# Design review: a nanobody against a bacterial VOC family protein

The target was a bacterial VOC family protein: MQVSKDSIDLGIIVTDEKAAVGFYRDTLGLEWEGELALPGGRMYRLKCGTTVIKLVKLERTPTAKPEPGGPMRGLGYRYFTISVPDIRGLVAQLEAKGVRPTVPVTEFRPGVTIAMVTDPEGNTIEFLQNT

The starting nanobody, numbered sequentially like the target, was: QVQLQESGGGLVQTGGSLRLSCKASGRTDSIFFMAWSRQAPGKQREFVASILGIDGSTYYSGSVKGRFTVSRDNAKETVYLQMNDLKPEDSAVYYCAAIVVTPDAGPRDTGKYWGRGTQVTVSS

A model of the two together, with the target as the first chain:
Amino acid sequence: MQVSKDSIDLGIIVTDEKAAVGFYRDTLGLEWEGELALPGGRMYRLKCGTTVIKLVKLERTPTAKPEPGGPMRGLGYRYFTISVPDIRGLVAQLEAKGVRPTVPVTEFRPGVTIAMVTDPEGNTIEFLQNT
Amino acid sequence: QVQLQESGGGLVQTGGSLRLSCKASGRTDSIFFMAWSRQAPGKQREFVASILGIDGSTYYSGSVKGRFTVSRDNAKETVYLQMNDLKPEDSAVYYCAAIVVTPDAGPRDTGKYWGRGTQVTVSS
Repeated sequence: MQVSKDSIDLGIIVTDEKAAVGFYRDTLGLEWEGELALPGGRMYRLKCGTTVIKLVKLERTPTAKPEPGGPMRGLGYRYFTISVPDIRGLVAQLEAKGVRPTVPVTEFRPGVTIAMVTDPEGNTIEFLQNT
Repeated sequence: QVQLQESGGGLVQTGGSLRLSCKASGRTDSIFFMAWSRQAPGKQREFVASILGIDGSTYYSGSVKGRFTVSRDNAKETVYLQMNDLKPEDSAVYYCAAIVVTPDAGPRDTGKYWGRGTQVTVSS
């Protein structure tokens, strides 16, 4: 298999597209790419480097929810990681905007600092800084 | 929700050994990983070692790698720091920390719990 792009994209099914777009675009500051009508729904696209985060609002909202209790409590896709140059500055800005980390800024191992937050749907995002 | 109690500190001569213990109680099933940090007078608290809850992987700062070993006894809910070949620069208050995943909304400080610390003094 050859890839034509060095990153994958992420699809996130959301119940509240206004809150989701507000979080990814306005709170995280990701680059708005646009929105697209789909059969049975609508996609809102945010760039995170070369990755596209695709927030999908379906006309019929699914009732099944992801397994609760954090990234270590269930099988499947449980979190994704965004590498950042200044994790302490980022988390301070997020806290000022009312986003409370679920895992505080902490040195996980030498030269690797992490934190975790949840998006409006309860999905876990890990931030990571290499030094 | 997690309480940590360190023990095993004391006075030791250069080249000696100590073993610190950190007993965890409360909601220990929510611990993501545990770590040892230390703080000398007038210095910032620094990372020493960590051990992951899920697979027992261990990590060390460069200043202690090869001399210190972190381990866990799951049956006793206890993490150990074996300190060998101690040097005067290892003198500090040693703190145990537990990093907890807090899936419910709560204060930031509920995600990181510290013990009271134990003094290690290495004499010349």

Every structure and binding outcome here was computed, and none was measured.

## The binder's CDR loops

The first candidate combined F32A in the binder's CDR1 with V100L in CDR3. The starting design could not be placed reliably on the target, so none of its residues had contacts that could be assigned. As a result of these changes, predicted affinity was lost. The candidate could not be placed either, and the start remained the running best.

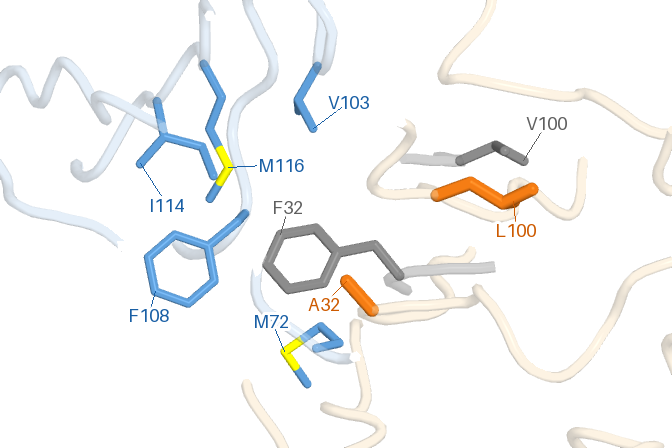
F32A and V100L are shown with target M72, V103, F108, I114 and M116, with old side chains gray, new ones orange and target residues blue. Dashes in these pictures mark polar contacts in a single prediction; the description keeps to bonds found in a majority of the models.

S50L and L52F enlarged two CDR2 side chains, removing a hydroxyl and adding an aromatic ring. The computed outcome was a loss of binding. No dependable pose emerged to show which change was responsible.

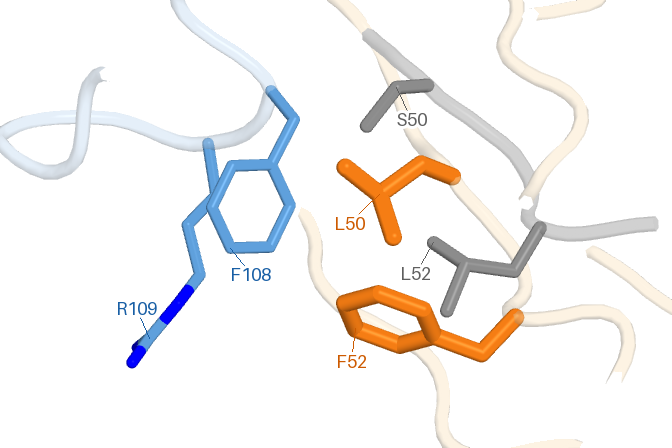
S50L and L52F are shown with target F108 and R109.

L52F was next paired with I99V, which shortened a branched CDR3 side chain by one carbon. Carrying both, the binder was predicted to attach about as firmly as the running best. Its placement stayed uncertain, and neither change was kept.

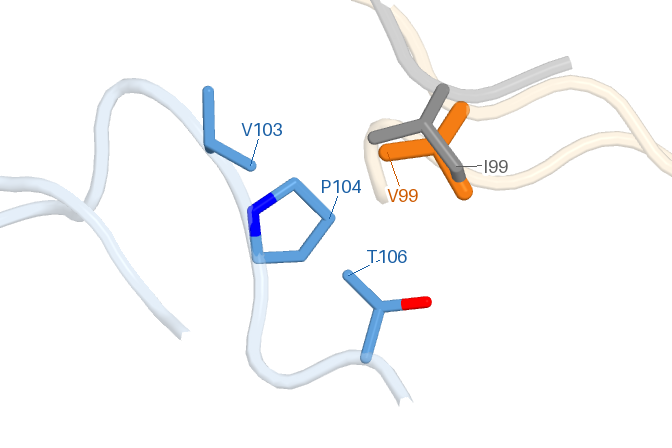
I99V is shown with target V103, P104 and T106.

I99S replaced the same isoleucine with a small polar residue. The change was expected to weaken the complex. Lost hydrophobic surface may have been the cause, though there were no trustworthy contacts to confirm it.

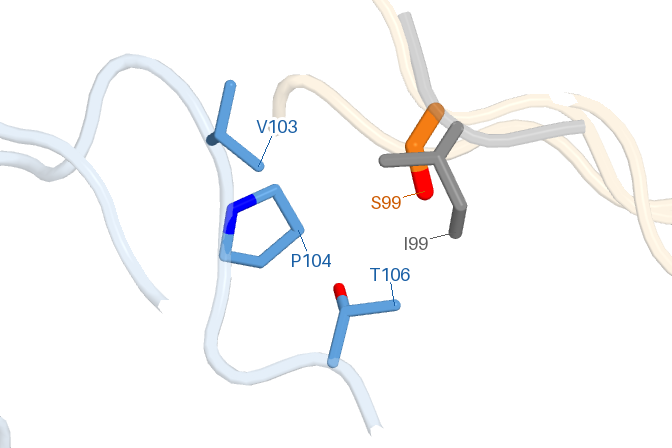
I99S appears with target V103, P104 and T106.

Y59R exchanged a CDR2 aromatic ring for a positive charge, while P107L removed a proline's backbone restraint from CDR3. The model suggested that the pair left affinity lower than before. With the pose unresolved, the loss had no structural explanation.

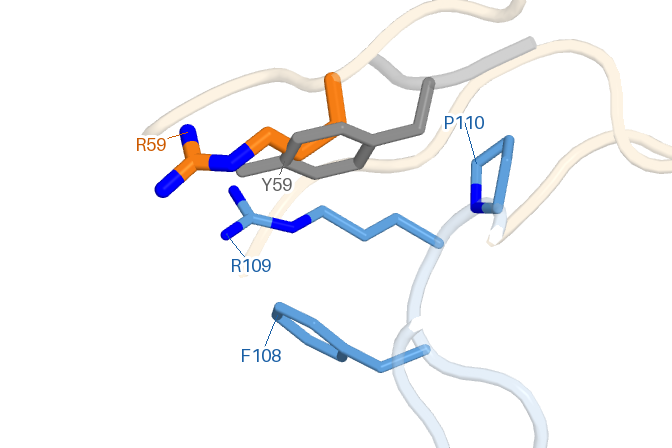
Y59R is shown with target F108, R109 and P110.

I99S and V100S turned neighbouring hydrophobic residues of CDR3 into serines. This candidate was predicted to be affinity-lowering, again without a settled pose. I99S had already done poorly alone, so the role of V100S remained open.

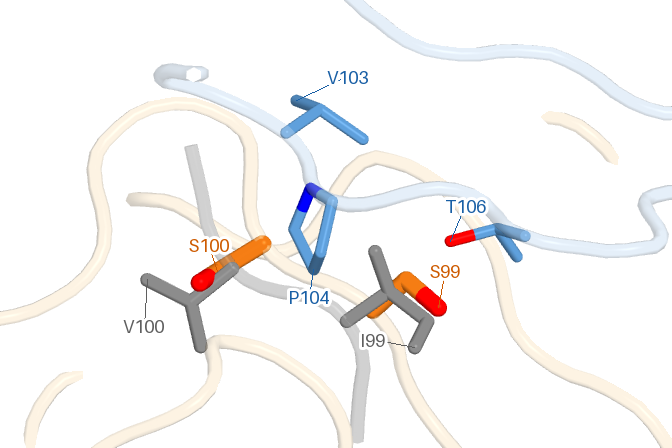
I99S and V100S appear with target V103, P104 and T106.

L52F was then tried by itself. As a result, modelled affinity fell below that of the running best, with no reliable contacts to say why. Its neutral pairing with I99V suggested that valine had offset the cost, a tentative inference given the uncertain poses.

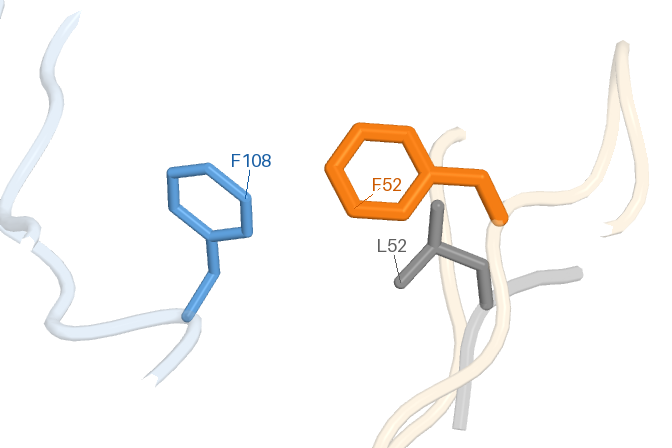
L52F is shown with target F108.

F32V removed an aromatic ring from CDR1, and P103Y introduced one in place of a CDR3 proline. The outcome was a predicted loss of binding. This candidate also lacked a credible placement, and the two effects could not be separated.

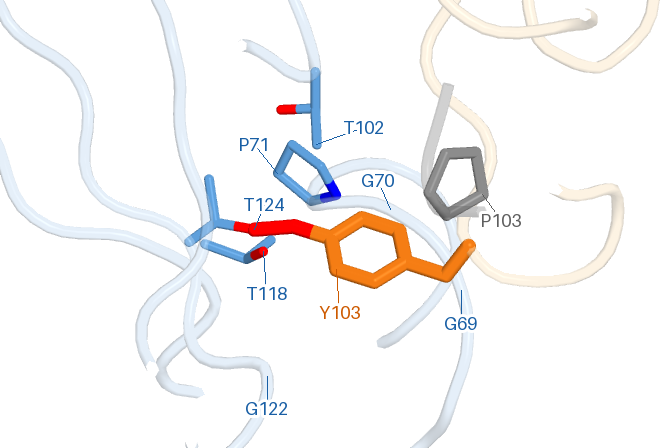
P103Y is shown with target residues including G69, G70, P71 and T102.

F33L put a smaller, aliphatic side chain in CDR1, and K112R exchanged an amine for a guanidinium group in CDR3. Carrying these changes, the binder was predicted to attach more firmly, and the candidate became the running best. A pose could now be read: binder L33 rested against target F108, and binder R112 hydrogen-bonded to the backbone of target V105. Leucine may have fitted more easily beside the target's ring, and arginine may have reached the backbone better than lysine, but neither change was tested alone.

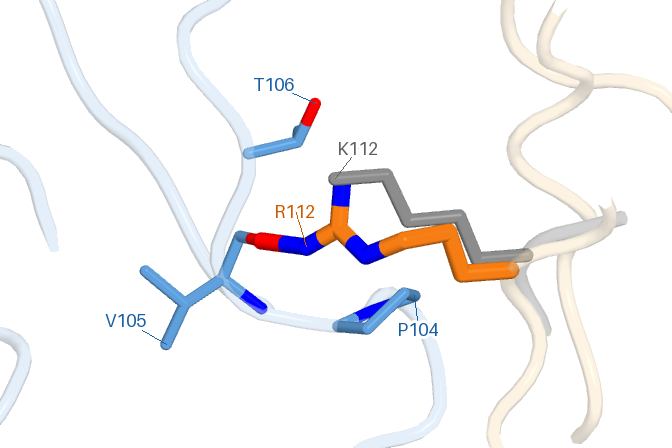
K112R is shown with target P104, V105 and T106.

## Binder Y59 and the CDR3 contacts

Y59F removed the hydroxyl from a binder tyrosine that lay against target F108 and R109. It came with A105G, at an alanine whose backbone hydrogen-bonded to target R100. The pair was expected to weaken the complex greatly. The binder could no longer be placed with confidence. The hydroxyl may have mattered, or glycine may have made CDR3 too flexible.

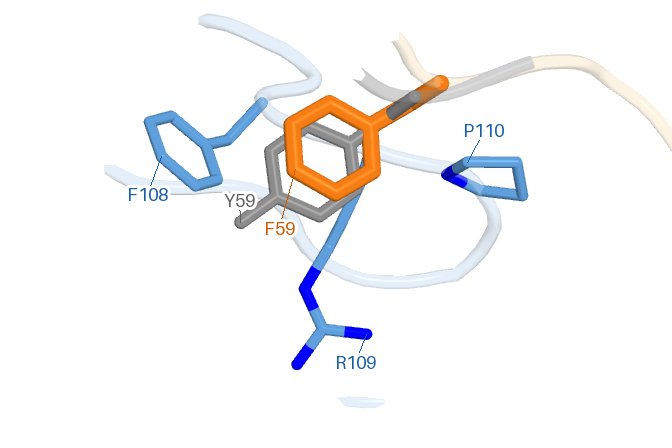
Y59F appears with target F108, R109 and P110.

Y59F was also combined with G106S, at a binder glycine that only grazed target R100. The model suggested that affinity ended far below that of the running best, and the pose again became uncertain. The shared Y59F was the simplest suspect, but each candidate also altered CDR3 near target R100, which could have been harmful in itself.

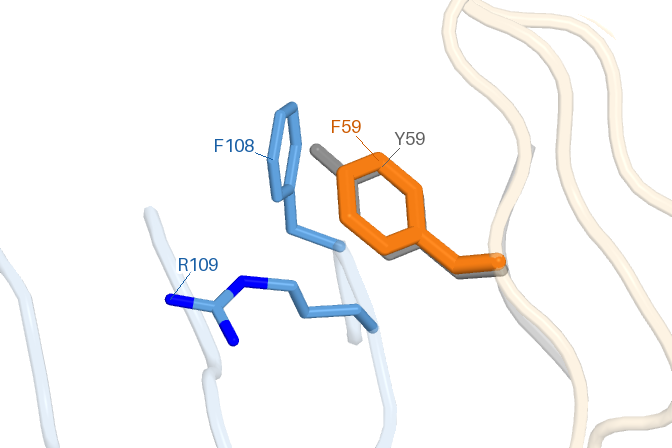
Y59F is shown with target F108 and R109.

P103L replaced the binder proline that sat against target G69. The candidate was predicted to be strongly affinity-lowering and had no dependable pose. Because glycine lacks a side chain, a compact proline can approach its backbone closely. Leucine may have fitted poorly there or released a useful bend in CDR3.

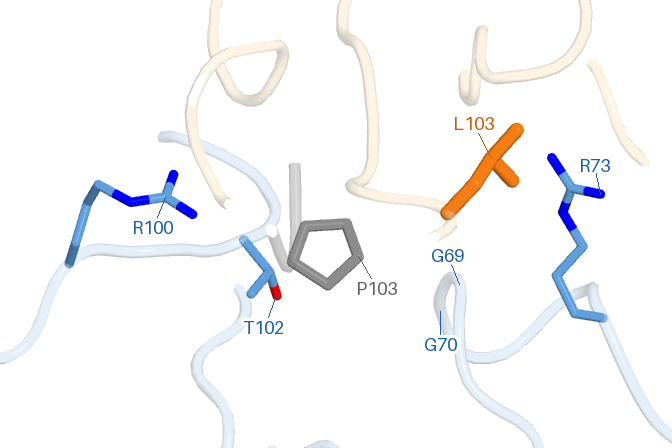
P103L, laid onto the earlier design's pose, is shown with target G69, G70, R73, R100 and T102.

V100L lengthened a binder valine at the fringe of target T102, V103 and P104. As a result, predicted affinity was gained, and V100L joined the running best. Leucine still only brushed those residues, but the backbones of binder G106 and D109 gained hydrogen bonds to target R100. The benefit was probably indirect, through the shape of CDR3. The earlier loss with V100L had come alongside F32A and in a different background.

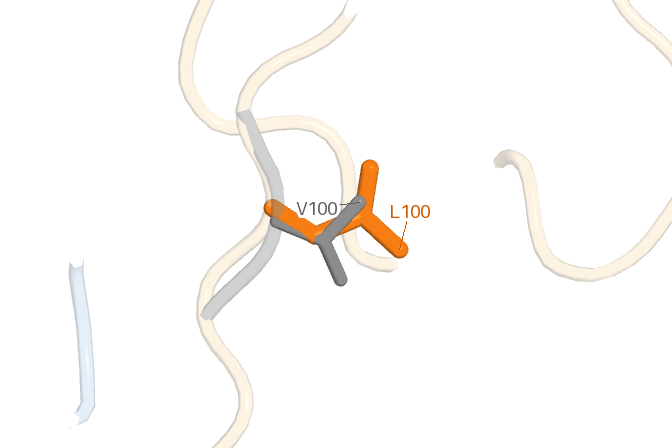
V100L is shown with no target residue close enough to be drawn.

R112Y replaced the binder arginine that leaned on target P104 and hydrogen-bonded to the backbone of target V105. The computed outcome was a large loss of binding, with no reliable pose remaining. A rigid, neutral tyrosine probably could not reproduce arginine's flexible reach to that backbone.

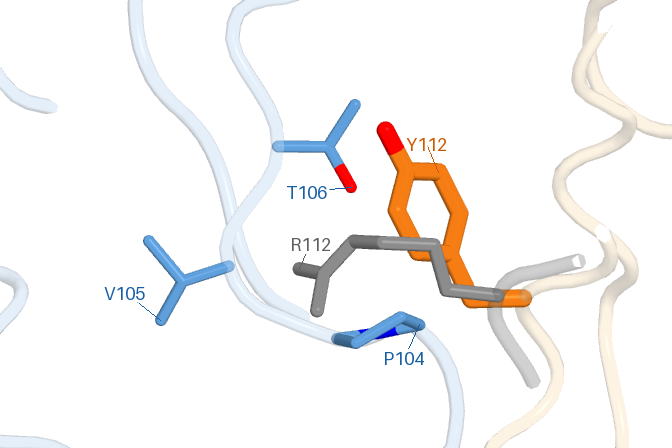
R112Y appears with target P104, V105 and T106.

## Target M72 and R100

I54F enlarged a CDR2 residue that lay against target M72, and A105P replaced a CDR3 alanine that by now made only glancing contact with target R100. Carrying both, the binder was predicted to attach far more firmly, and this became the running best.

Binder F54 kept the contact with M72, while binder P105 and P107 both settled against target R100. Binder F32 lost its contact with M72, binder D109 lost its bond to R100, and a hydrogen bond from binder T102 to the backbone of target T102 also went. Proline may have stiffened the loop against the arginine's long side chain, and aromatic rings often pair well with methionine. The credit could not be divided between the changes.

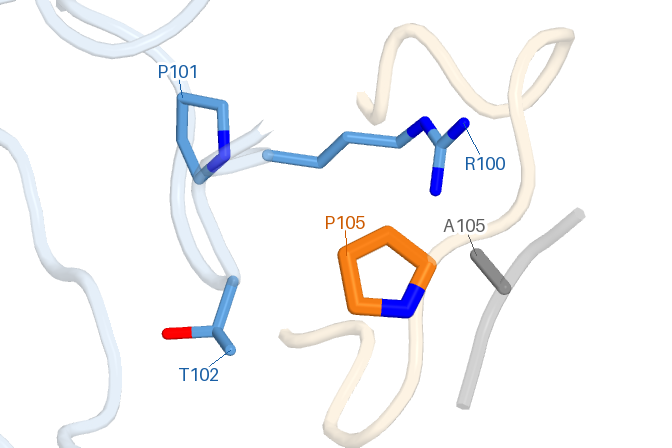
A105P is shown with target R100, P101 and T102.

## The surface around target F108

L52E put a negative charge where a binder leucine touched target F108. The change was expected to leave the complex about as stable as before, and it was not kept. Glutamate still lay against F108, perhaps using its methylene groups while its carboxylate faced solvent.

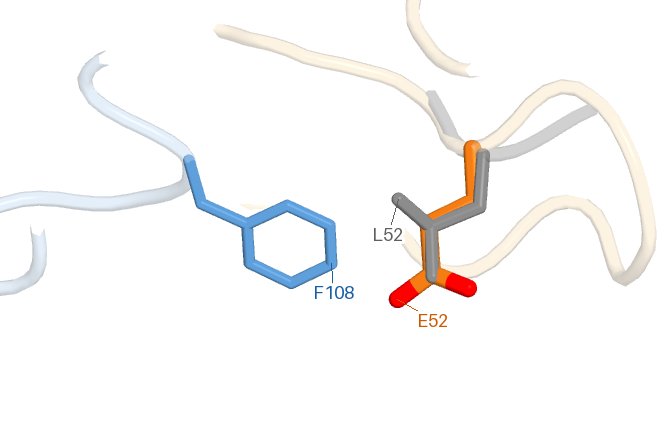
L52E is shown with target F108.

F32R replaced the binder ring nestled among target V103, F108, I114 and M116. The model suggested that this left affinity far lower than before. Arginine found no lasting contact, and the packing of binder F54 on target M72 and binder Y59 on target F108 disappeared too. This hydrophobic patch probably could not accommodate a charge, and losing the ring seemed to loosen CDR2 as well.

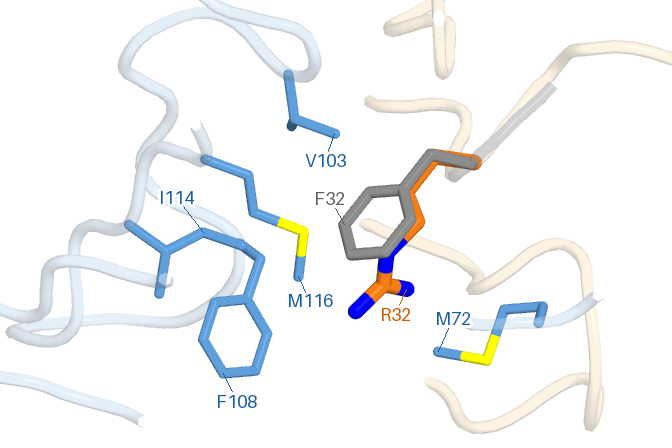
F32R appears with target M72, V103, F108, I114 and M116.

L52R changed the binder leucine beside target F108, while R112L changed the arginine bonded to the backbone of target V105. The candidate was predicted to be affinity-lowering and was set aside. Binder R52 only skimmed F108, and L112 brushed target P104 without the hydrogen bond. Binder F47 lost contact with target E107, although binder F32 gained packing on target M72 and binder P105 on target T102. Leucine's side chain cannot donate a hydrogen bond, but thinner packing at position 52 could equally have contributed.

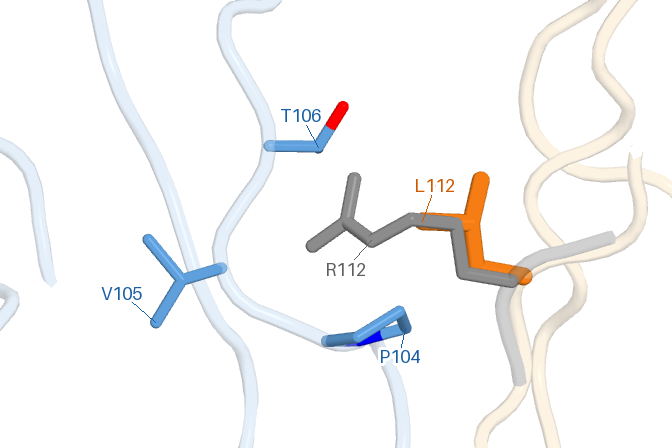
R112L is shown with target P104, V105 and T106.

## The whole interface

The best design overall carried F33L, I54F, V100L, A105P and K112R. It was predicted to bind far better than the start, with moderate confidence in its modelled interface.

Its sequence was: QVQLQESGGGLVQTGGSLRLSCKASGRTDSIFLMAWSRQAPGKQREFVASILGFDGSTYYSGSVKGRFTVSRDNAKETVYLQMNDLKPEDSAVYYCAAILVTPDPGPRDTGRYWGRGTQVTVSS

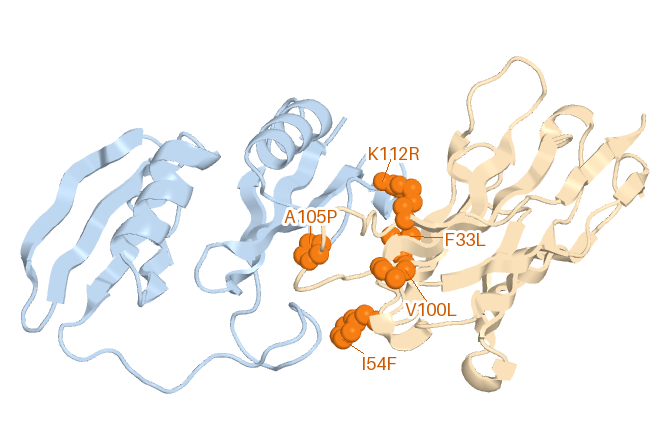
The final complex is shown with the target pale blue, the binder pale orange and side chains that differ from the start as orange spheres.

The predictions favor hydrophobic cover around target F108. Binder F32 supplied an aromatic ring against target V103, F108, I114 and M116, supported by L33, L52 and Y59 on F108 and by F54 on target M72. Binder S50 hydrogen-bonded to the F108 backbone, and framework F47 met target E107 and P110.

Along target residues 100 to 106, they favor a CDR3 with aliphatic side chains, prolines and hydrogen bonds to the target's backbone. Binder I99 covered target P104 and T106, binder V101 met target V103, and the T102 residues of the two chains bonded backbone to backbone. Binder P103 sat on target G69, P105 and P107 lay against target R100, and L100 seemed to help indirectly. Position 112 appeared to need a long hydrogen-bond donor, such as arginine, to reach the backbone of target V105.

The clearest things to avoid, each predicted to be very costly alone, are arginine at binder position 32, leucine at 103 and tyrosine at 112. The case against Y59F rests on paired changes, and those against I99S and L52F on uncertain poses. Position 52 tolerated glutamate, but the predictions otherwise favor keeping the nonpolar cover on target F108, the prolines of CDR3 and the arginine at 112.